Client: The target is a DUF1428 family protein from Nitrososphaerota.

Its sequence is: MAMNKSDATEMEKETGSQIQLIVGRVPKKNHDAALQIYKQSSDLFRKYGLLRSKLFQLNNTKTYDDMDLTNIANTVSASQDEEVWVELQYYRDRKHLDEVRAKCGDDENMGRLYKQSLDLLTPGSSFIFGEFDRLSV

My starting design, an 85-residue minibinder, is: SDESSIDKLRRVLQQMGFMLMFLKQLLKEFLKKYGLDESKISPNASALFASGDPDKIIAYLIKDVKLSDDNLKKFADFLEKQMNS

Predicted structure:
């Protein structure tokens, strides 16, 4: 039985075909301040058309050596006094991502919030990010 | 450094990464600091800068903003300072 095209189109409309992944190392002491900056930043991105933003914190640093799996905390060199946060931003497509990014770049509040977020990260660290196309499956 | 102004600016733009989305604000700040004409900045500059193509950005700065070679070097120095602060 063929898949319902209406359901697939509705899912793409809600989550789009482009994501941006952002990973940060956040000192535990800065948890609440960083969360407040994220909330304000997320509101501005949404104002300019971001479809969805989801924020997650790494819940453990376990490895699965019998499965040849490492933990992302090791990959990003997070210390015990740091949290590892992951944000997923959803866009319709690459063009929409570029449009939102341009509008955010014109907003002085967004610039201020970005500088504030950098002050809350581990000194000398930076955001890790990637931009991904939805794969057809 | 013996780098050309264009080569230095290209290298700095390549290093900016995510900060490129704020390049229009940084350019306005630079023009104000050096008493240069801000009115040449196109409304469309943010989209160009967000695209991240250093050669297109540099061409725009030369042709449309009309930055001299000396001012291109000063802008590269300005951007480099912002990244280190």

What is the site like?

Consultant: It is mostly helical, with some strand, and mixes aromatic, small and charged residues. Every structure and outcome here is computed, judged from a predicted interface rather than measured in an assay.

Client: In the first trial, is binding lost with Phe22Ile and Ala50Lys in the binder?

Consultant: Yes, predicted binding declines. Helix 2 trades a ring for a branched side chain, and helix 3 gains a positive charge. Neither design docks reliably, so contacts cannot explain the decline. The starting design remains the current lead.

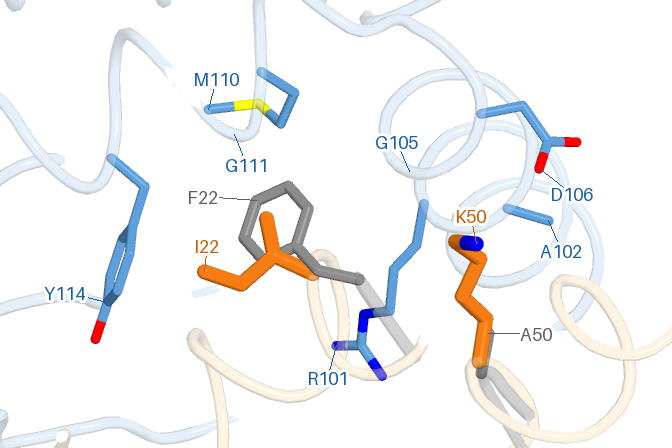
Binder substitutions Phe22Ile and Ala50Lys, with old side chains gray, new ones orange, and target residues including Arg101, Ala102, Met110 and Tyr114 blue. The close-ups each come from a single predicted structure, whose polar contacts are dashed; the text goes by what most predictions agree on, which may be fewer bonds.

Client: Suppose Lys24Ile and Ser46Val were present. Would this become a poorer binder?

Consultant: Yes, a poorer one is predicted. Polar side chains on helices 2 and 3 become hydrophobic and can no longer form hydrogen bonds. With the binder's placement still uncertain, I can't tie the loss to either substitution.

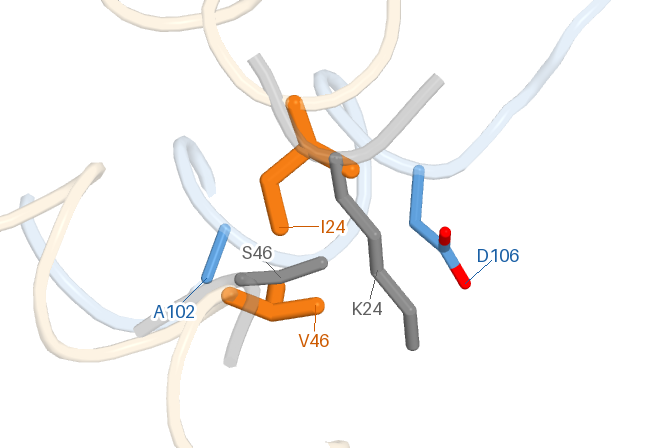
Binder Lys24Ile and Ser46Val, with target Ala102 and Asp106.

Client: I'm thinking about Phe18Val with Met19Leu. Worth it?

Consultant: Not for binding; essentially no change is expected. Both helix 2 positions stay hydrophobic, and there is still no dependable arrangement of the complex to interpret. Neither substitution is kept.

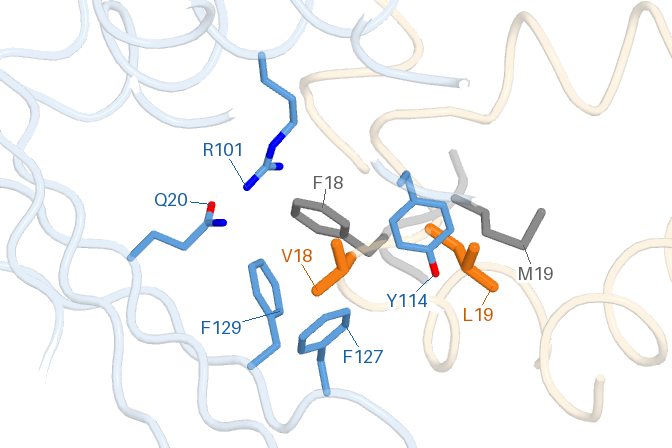
Binder Phe18Val and Met19Leu, with target residues including Tyr114, Phe127 and Phe129.

Client: So if I introduce Phe22Lys and Gln25Lys, does binding go down?

Consultant: Yes, it is predicted to drop. Helix 2 loses an aromatic ring and gains two positive charges about a turn apart. The docking remains unresolved, so which change matters is unclear.

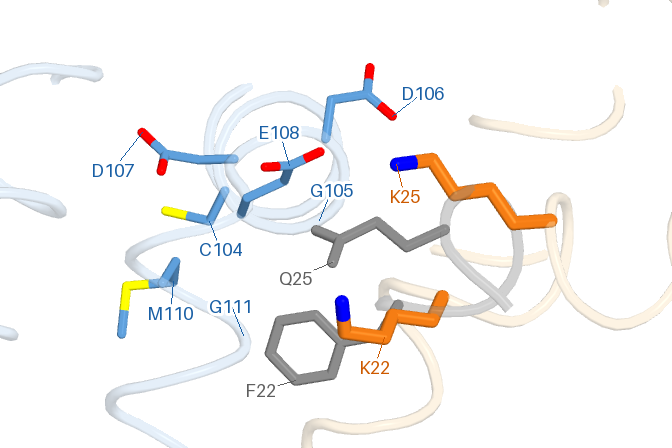
Binder Phe22Lys and Gln25Lys, with target residues including Asp106, Glu108 and Met110.

Client: Is binding lost with Met19Leu and Phe22Asn?

Consultant: Yes, computed binding declines, again without trustworthy contacts. Met19Leu also appears in a neutral pair, whereas every trial replacing binder Phe22 so far fares worse. That suggests the ring is useful, though no trial isolates it.

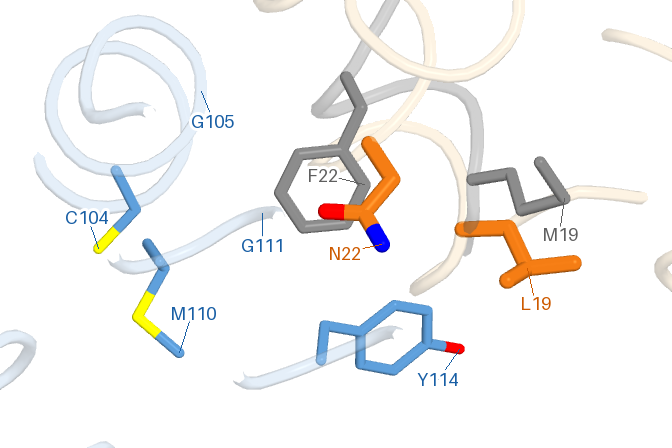
Binder Met19Leu and Phe22Asn, with target residues including Met110, Gly111 and Tyr114.

Client: Suppose Ala47Lys were present. Would the binder be poorer?

Consultant: No, it is predicted to be about as good as before. The new lysine on helix 3 finds no consistent partner on the target, which may be why it matters little. The starting design is still the current lead.

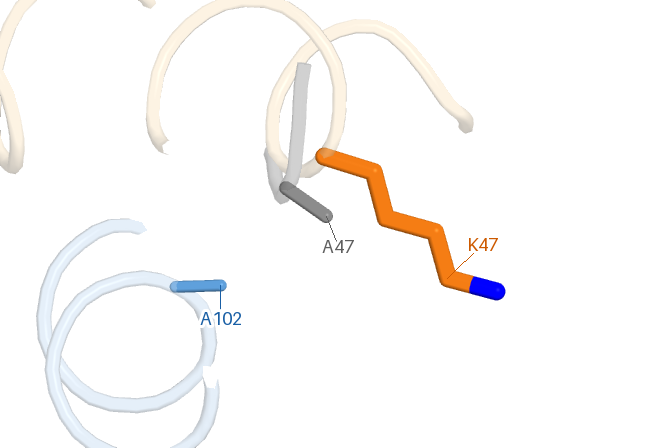
Binder Ala47Lys, with target Ala102.

Client: I'm considering Gln25Met with Ala50Val. Worth it?

Consultant: Probably, yes. A large gain in binding is predicted, and this becomes the current lead. The previously uncertain complex now has a defined interface. Binder Met25 on helix 2 rests against target Gly111 and Lys115, while binder Val50 on helix 3 meets target Arg101 and Ala102.

Glycine and alanine leave room for a side chain to approach a helix closely, and lysine and arginine have hydrocarbon stems beneath their charges. Both patches therefore plausibly suit hydrophobic partners, though I can't divide the credit between the substitutions.

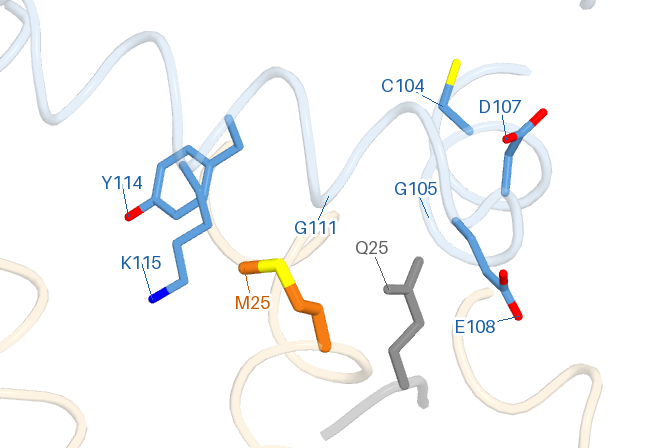
Binder Gln25Met, with target residues including Gly111, Tyr114 and Lys115.

Client: So if I add Ser85Leu to that, does binding go down?

Consultant: No, it holds steady in the prediction. The serine at the binder's tail only grazes target Gly124, and leucine makes no lasting contact, so little seems to be at stake. Serine stays.

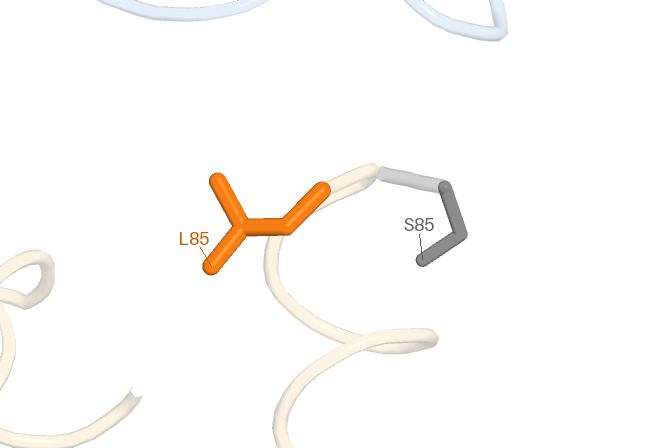
Binder Ser85Leu, with the old binder laid onto the new pose and no target residue near enough to draw.

Client: Is binding lost with Ser46Glu?

Consultant: Yes, predicted binding declines sharply. In the current lead, Ser46 on helix 3 nestles against target Ala102 and Gly105, and hydrogen-bonds to the Gly105 backbone and to Asp106. With glutamate, the binder no longer docks reliably. The longer side chain probably doesn't fit, and it would bring a negative charge beside the target's aspartate.

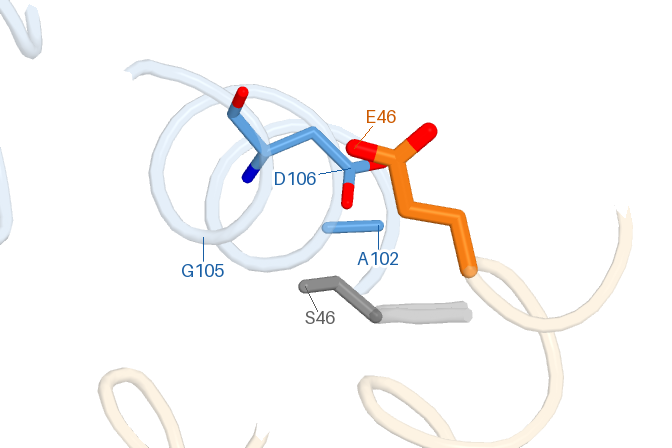
Binder Ser46Glu laid onto the earlier design's pose, with target Ala102, Gly105 and Asp106.

Client: Suppose Gly17Thr and Lys24Asn were present. Would that make a poorer binder?

Consultant: Yes, a poorer one, by prediction. Binder loop position 17 has no regular target contact with either residue. Binder Lys24, however, forms a salt bridge with target Asp106, which the shorter, neutral asparagine hardly reaches. Losing that charge pair is the likelier cause, although threonine could also constrain the loop.

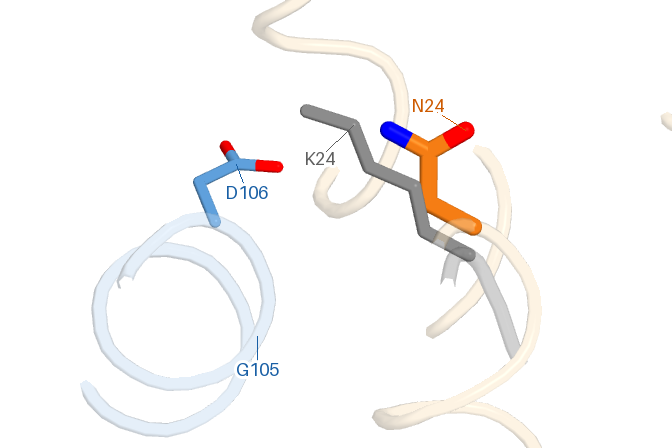
Binder Lys24Asn, with target Gly105 and Asp106.

Client: What about Ala45Phe? Worth it?

Consultant: Probably not; binding is predicted to fall. Ala45 on binder helix 3 only brushes target Asp106. The phenylalanine's backbone hydrogen-bonds to that residue, but binder Ser46 loses its bond to the target's Gly105 backbone, and binder Val50 loses contact with target Arg101 and Ala102. The bulky ring seems to shift how the helix sits, costing more than the new bond supplies.

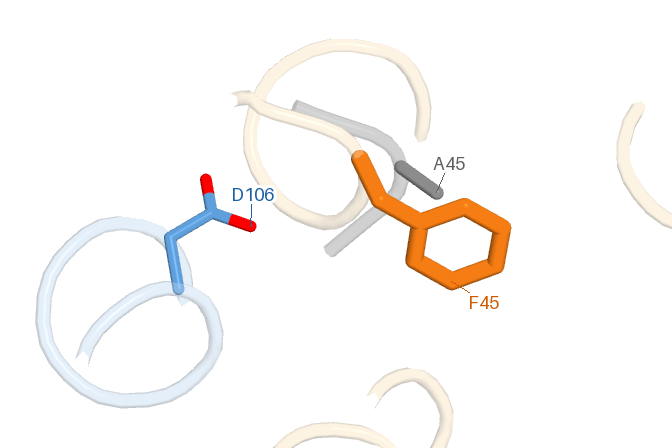
Binder Ala45Phe, with target Asp106.

Client: If I introduce Met21Trp and Phe22Gly, does binding go down?

Consultant: Yes, modelled binding drops steeply. Binder Met21 lies against target Phe45, Arg101 and Met110, and binder Phe22 against target Met110 and Tyr114, making a largely hydrophobic patch on helix 2. The variant has no convincing placement. Tryptophan may crowd the patch, while glycine removes a ring and tends to destabilize helices; either could be responsible.

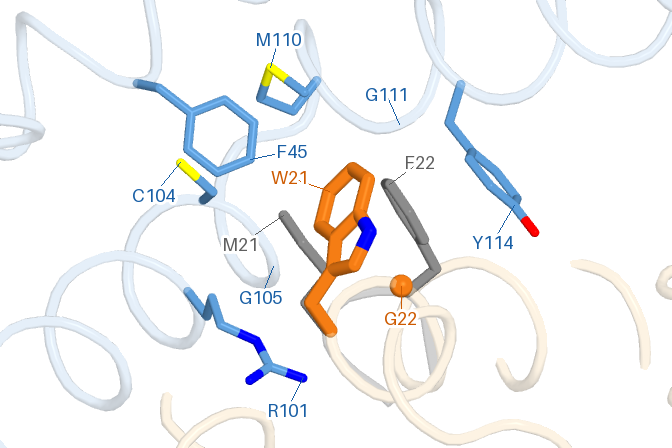
Binder Met21Trp and Phe22Gly, with target residues including Phe45, Arg101, Met110 and Tyr114.

Client: Is binding lost with Val50Trp and Asn84His?

Consultant: Yes, a large decline is predicted. Tryptophan retains valine's contact with target Arg101 and both touches and hydrogen-bonds to Asp98, but gives up Ala102. Binder Ser46 also loses its packing against target Gly105, suggesting that the big ring props helix 3 away. On binder helix 5, His84 just skims target Gly124, where asparagine has no stable contact, so it seems the less likely cause.

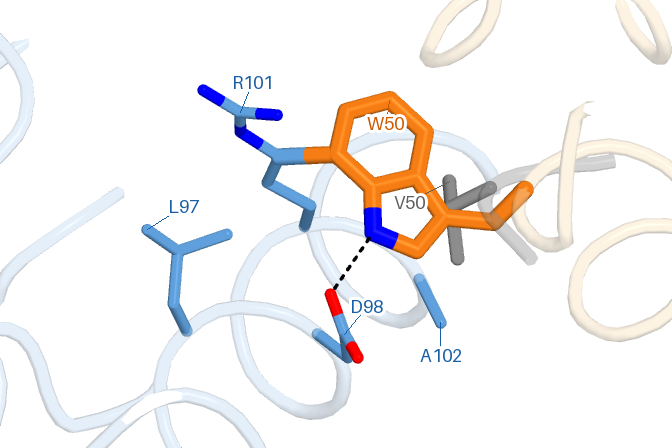
Binder Val50Trp, with target Leu97, Asp98, Arg101 and Ala102.

Client: Suppose Lys24Gly and Ser46Thr were present. Would the binder be poorer?

Consultant: Yes, far poorer in the prediction, and its position on the target becomes uncertain. Both original residues engage target Asp106. Glycine cannot make the salt bridge, and threonine keeps a hydroxyl but adds a methyl that may crowd target Ala102 and Gly105. This pair doesn't tell us whether threonine alone is tolerated.

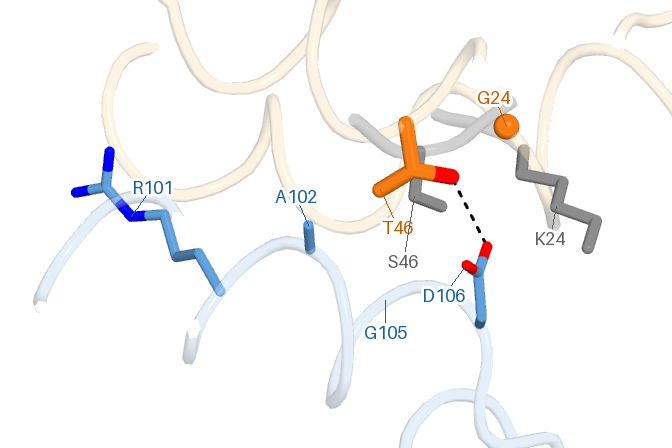
Binder Lys24Gly and Ser46Thr, with target Arg101, Ala102, Gly105 and Asp106.

Client: I'm thinking about Phe18Val with Pro43His. Worth it?

Consultant: Not for binding; it is expected to stay about level, so neither is kept. Valine preserves the binder's contact with target Phe129 and adds Arg101, suggesting that position 18 needs no aromatic ring. Binder loop position 43 makes only glancing contact with target Asp106 either way.

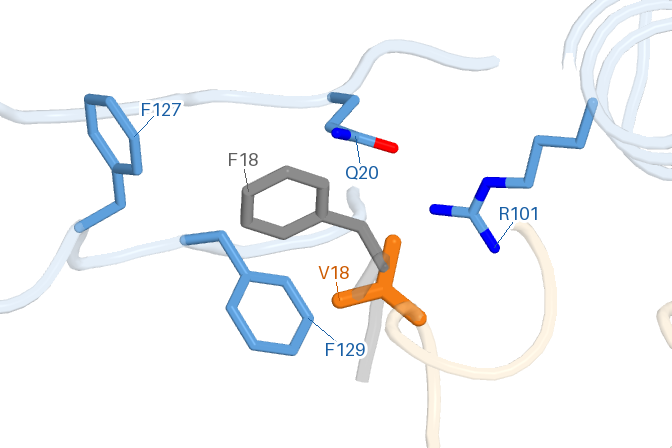
Binder Phe18Val, with target Gln20, Arg101, Phe127 and Phe129.

Client: So if I introduce Phe18Pro, does binding go down?

Consultant: No, predicted binding goes up, and Pro18 joins the current lead. Both residues sit against target Phe129, so the contacts don't explain the gain. Position 18 begins binder helix 2, where proline is often well tolerated, and its rigid ring may help set the start of the helix while still offering a hydrophobic surface.

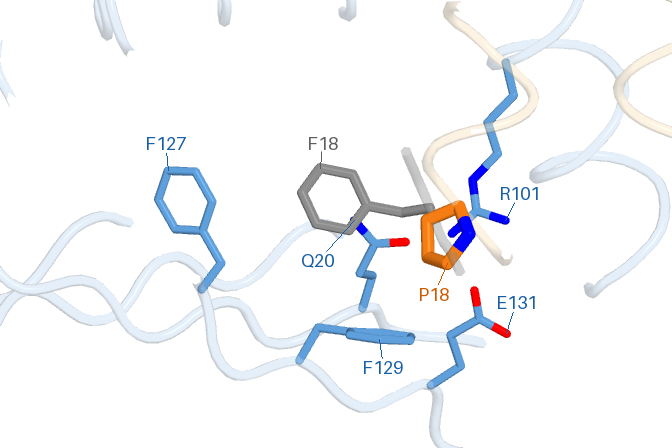
Binder Phe18Pro, with target residues including Phe127, Phe129 and Glu131.

Client: Is binding lost with Glu29Phe?

Consultant: Yes, computed binding declines. Glu29 on binder helix 2 forms a salt bridge with target Lys115, whereas phenylalanine scarcely meets that lysine. This position apparently serves the lysine's charged tip, which an acid complements better than a hydrophobic ring does.

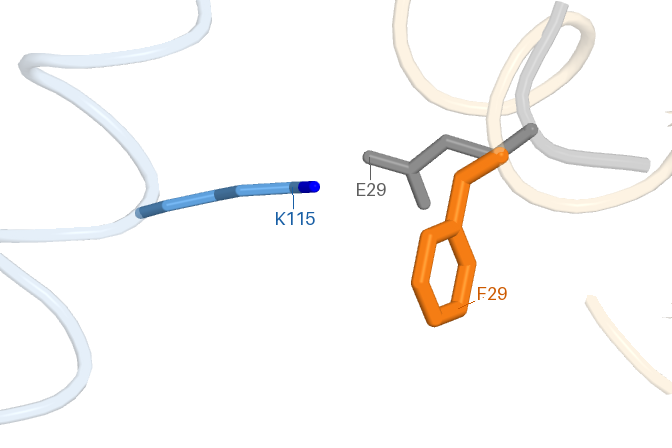
Binder Glu29Phe, with target Lys115.

Client: Suppose Met25Phe and Ser85Asn were present. Would this become a poorer binder?

Consultant: No, a better one is predicted, and both substitutions enter the current lead. Binder Phe25 keeps methionine's contacts with target Gly111 and Lys115 and adds Tyr114, although a salt bridge between binder Lys28 and target Glu108 disappears. Binder position 85 has no persistent contact before or after. The added aromatic packing is thus the likelier explanation, though it isn't tested alone.

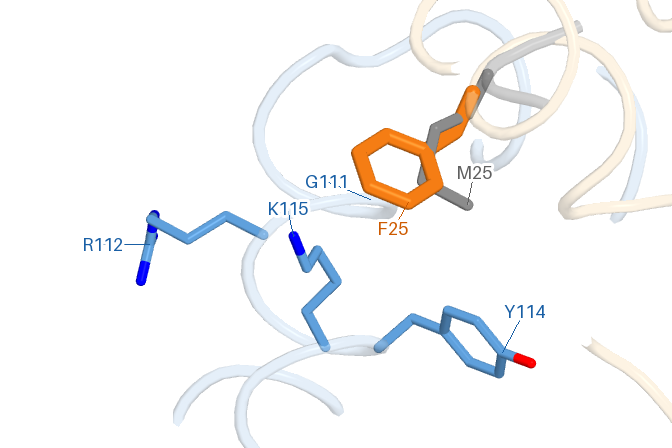
Binder Met25Phe, with target Gly111, Arg112, Tyr114 and Lys115.

Client: Which design is best overall?

Consultant: The one carrying Phe18Pro, Gln25Phe, Ala50Val and Ser85Asn relative to the start. Its predicted binding is far better, and its interface is modelled with confidence.

Its sequence is: SDESSIDKLRRVLQQMGPMLMFLKFLLKEFLKKYGLDESKISPNASALFVSGDPDKIIAYLIKDVKLSDDNLKKFADFLEKQMNN

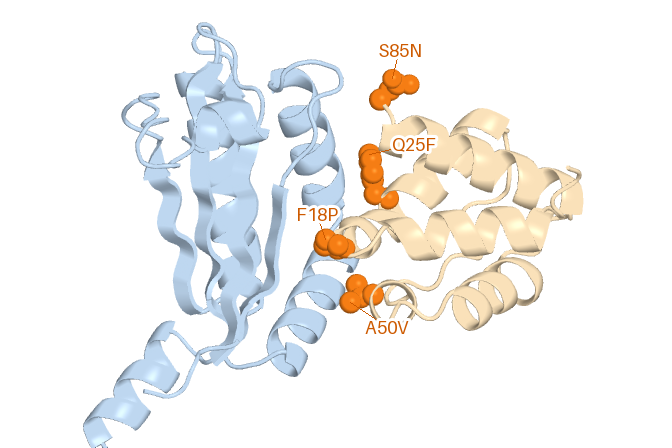
The whole final complex, with the target pale blue, the binder pale orange and side chains that differ from the start as orange spheres.

Client: So what does this target want from a binder?

Consultant: The predictions favor two helices offering hydrophobic packing alongside specific polar contacts. On binder helix 2, Pro18 meets target Phe129, Met21 covers target Phe45, Arg101 and Met110, and Met19, Phe22 and Phe25 gather around target Tyr114. Aromatic rings appear preferable at 22 and 25. That helix also supplies complementary charges: a positive one at 24 for target Asp106, and a negative one at 29 for target Lys115.

On binder helix 3, they favor compact side chains. Ala45 hydrogen-bonds through its backbone to target Asp106, Ser46 bonds to target Gly105 and Asp106, and Val50 fits against target Asp98, Arg101 and Ala102.

They disfavor bulky rings at binder positions 45 and 50, replacing Ser46 or Phe22, and giving up the charge at 24 or 29, although the evidence for 22, 24 and 50 comes only from paired substitutions. The changes tried at binder positions 43, 47 and 85 offer no clear benefit. Above all, a new contact seems to help only when both helices stay closely seated on the target.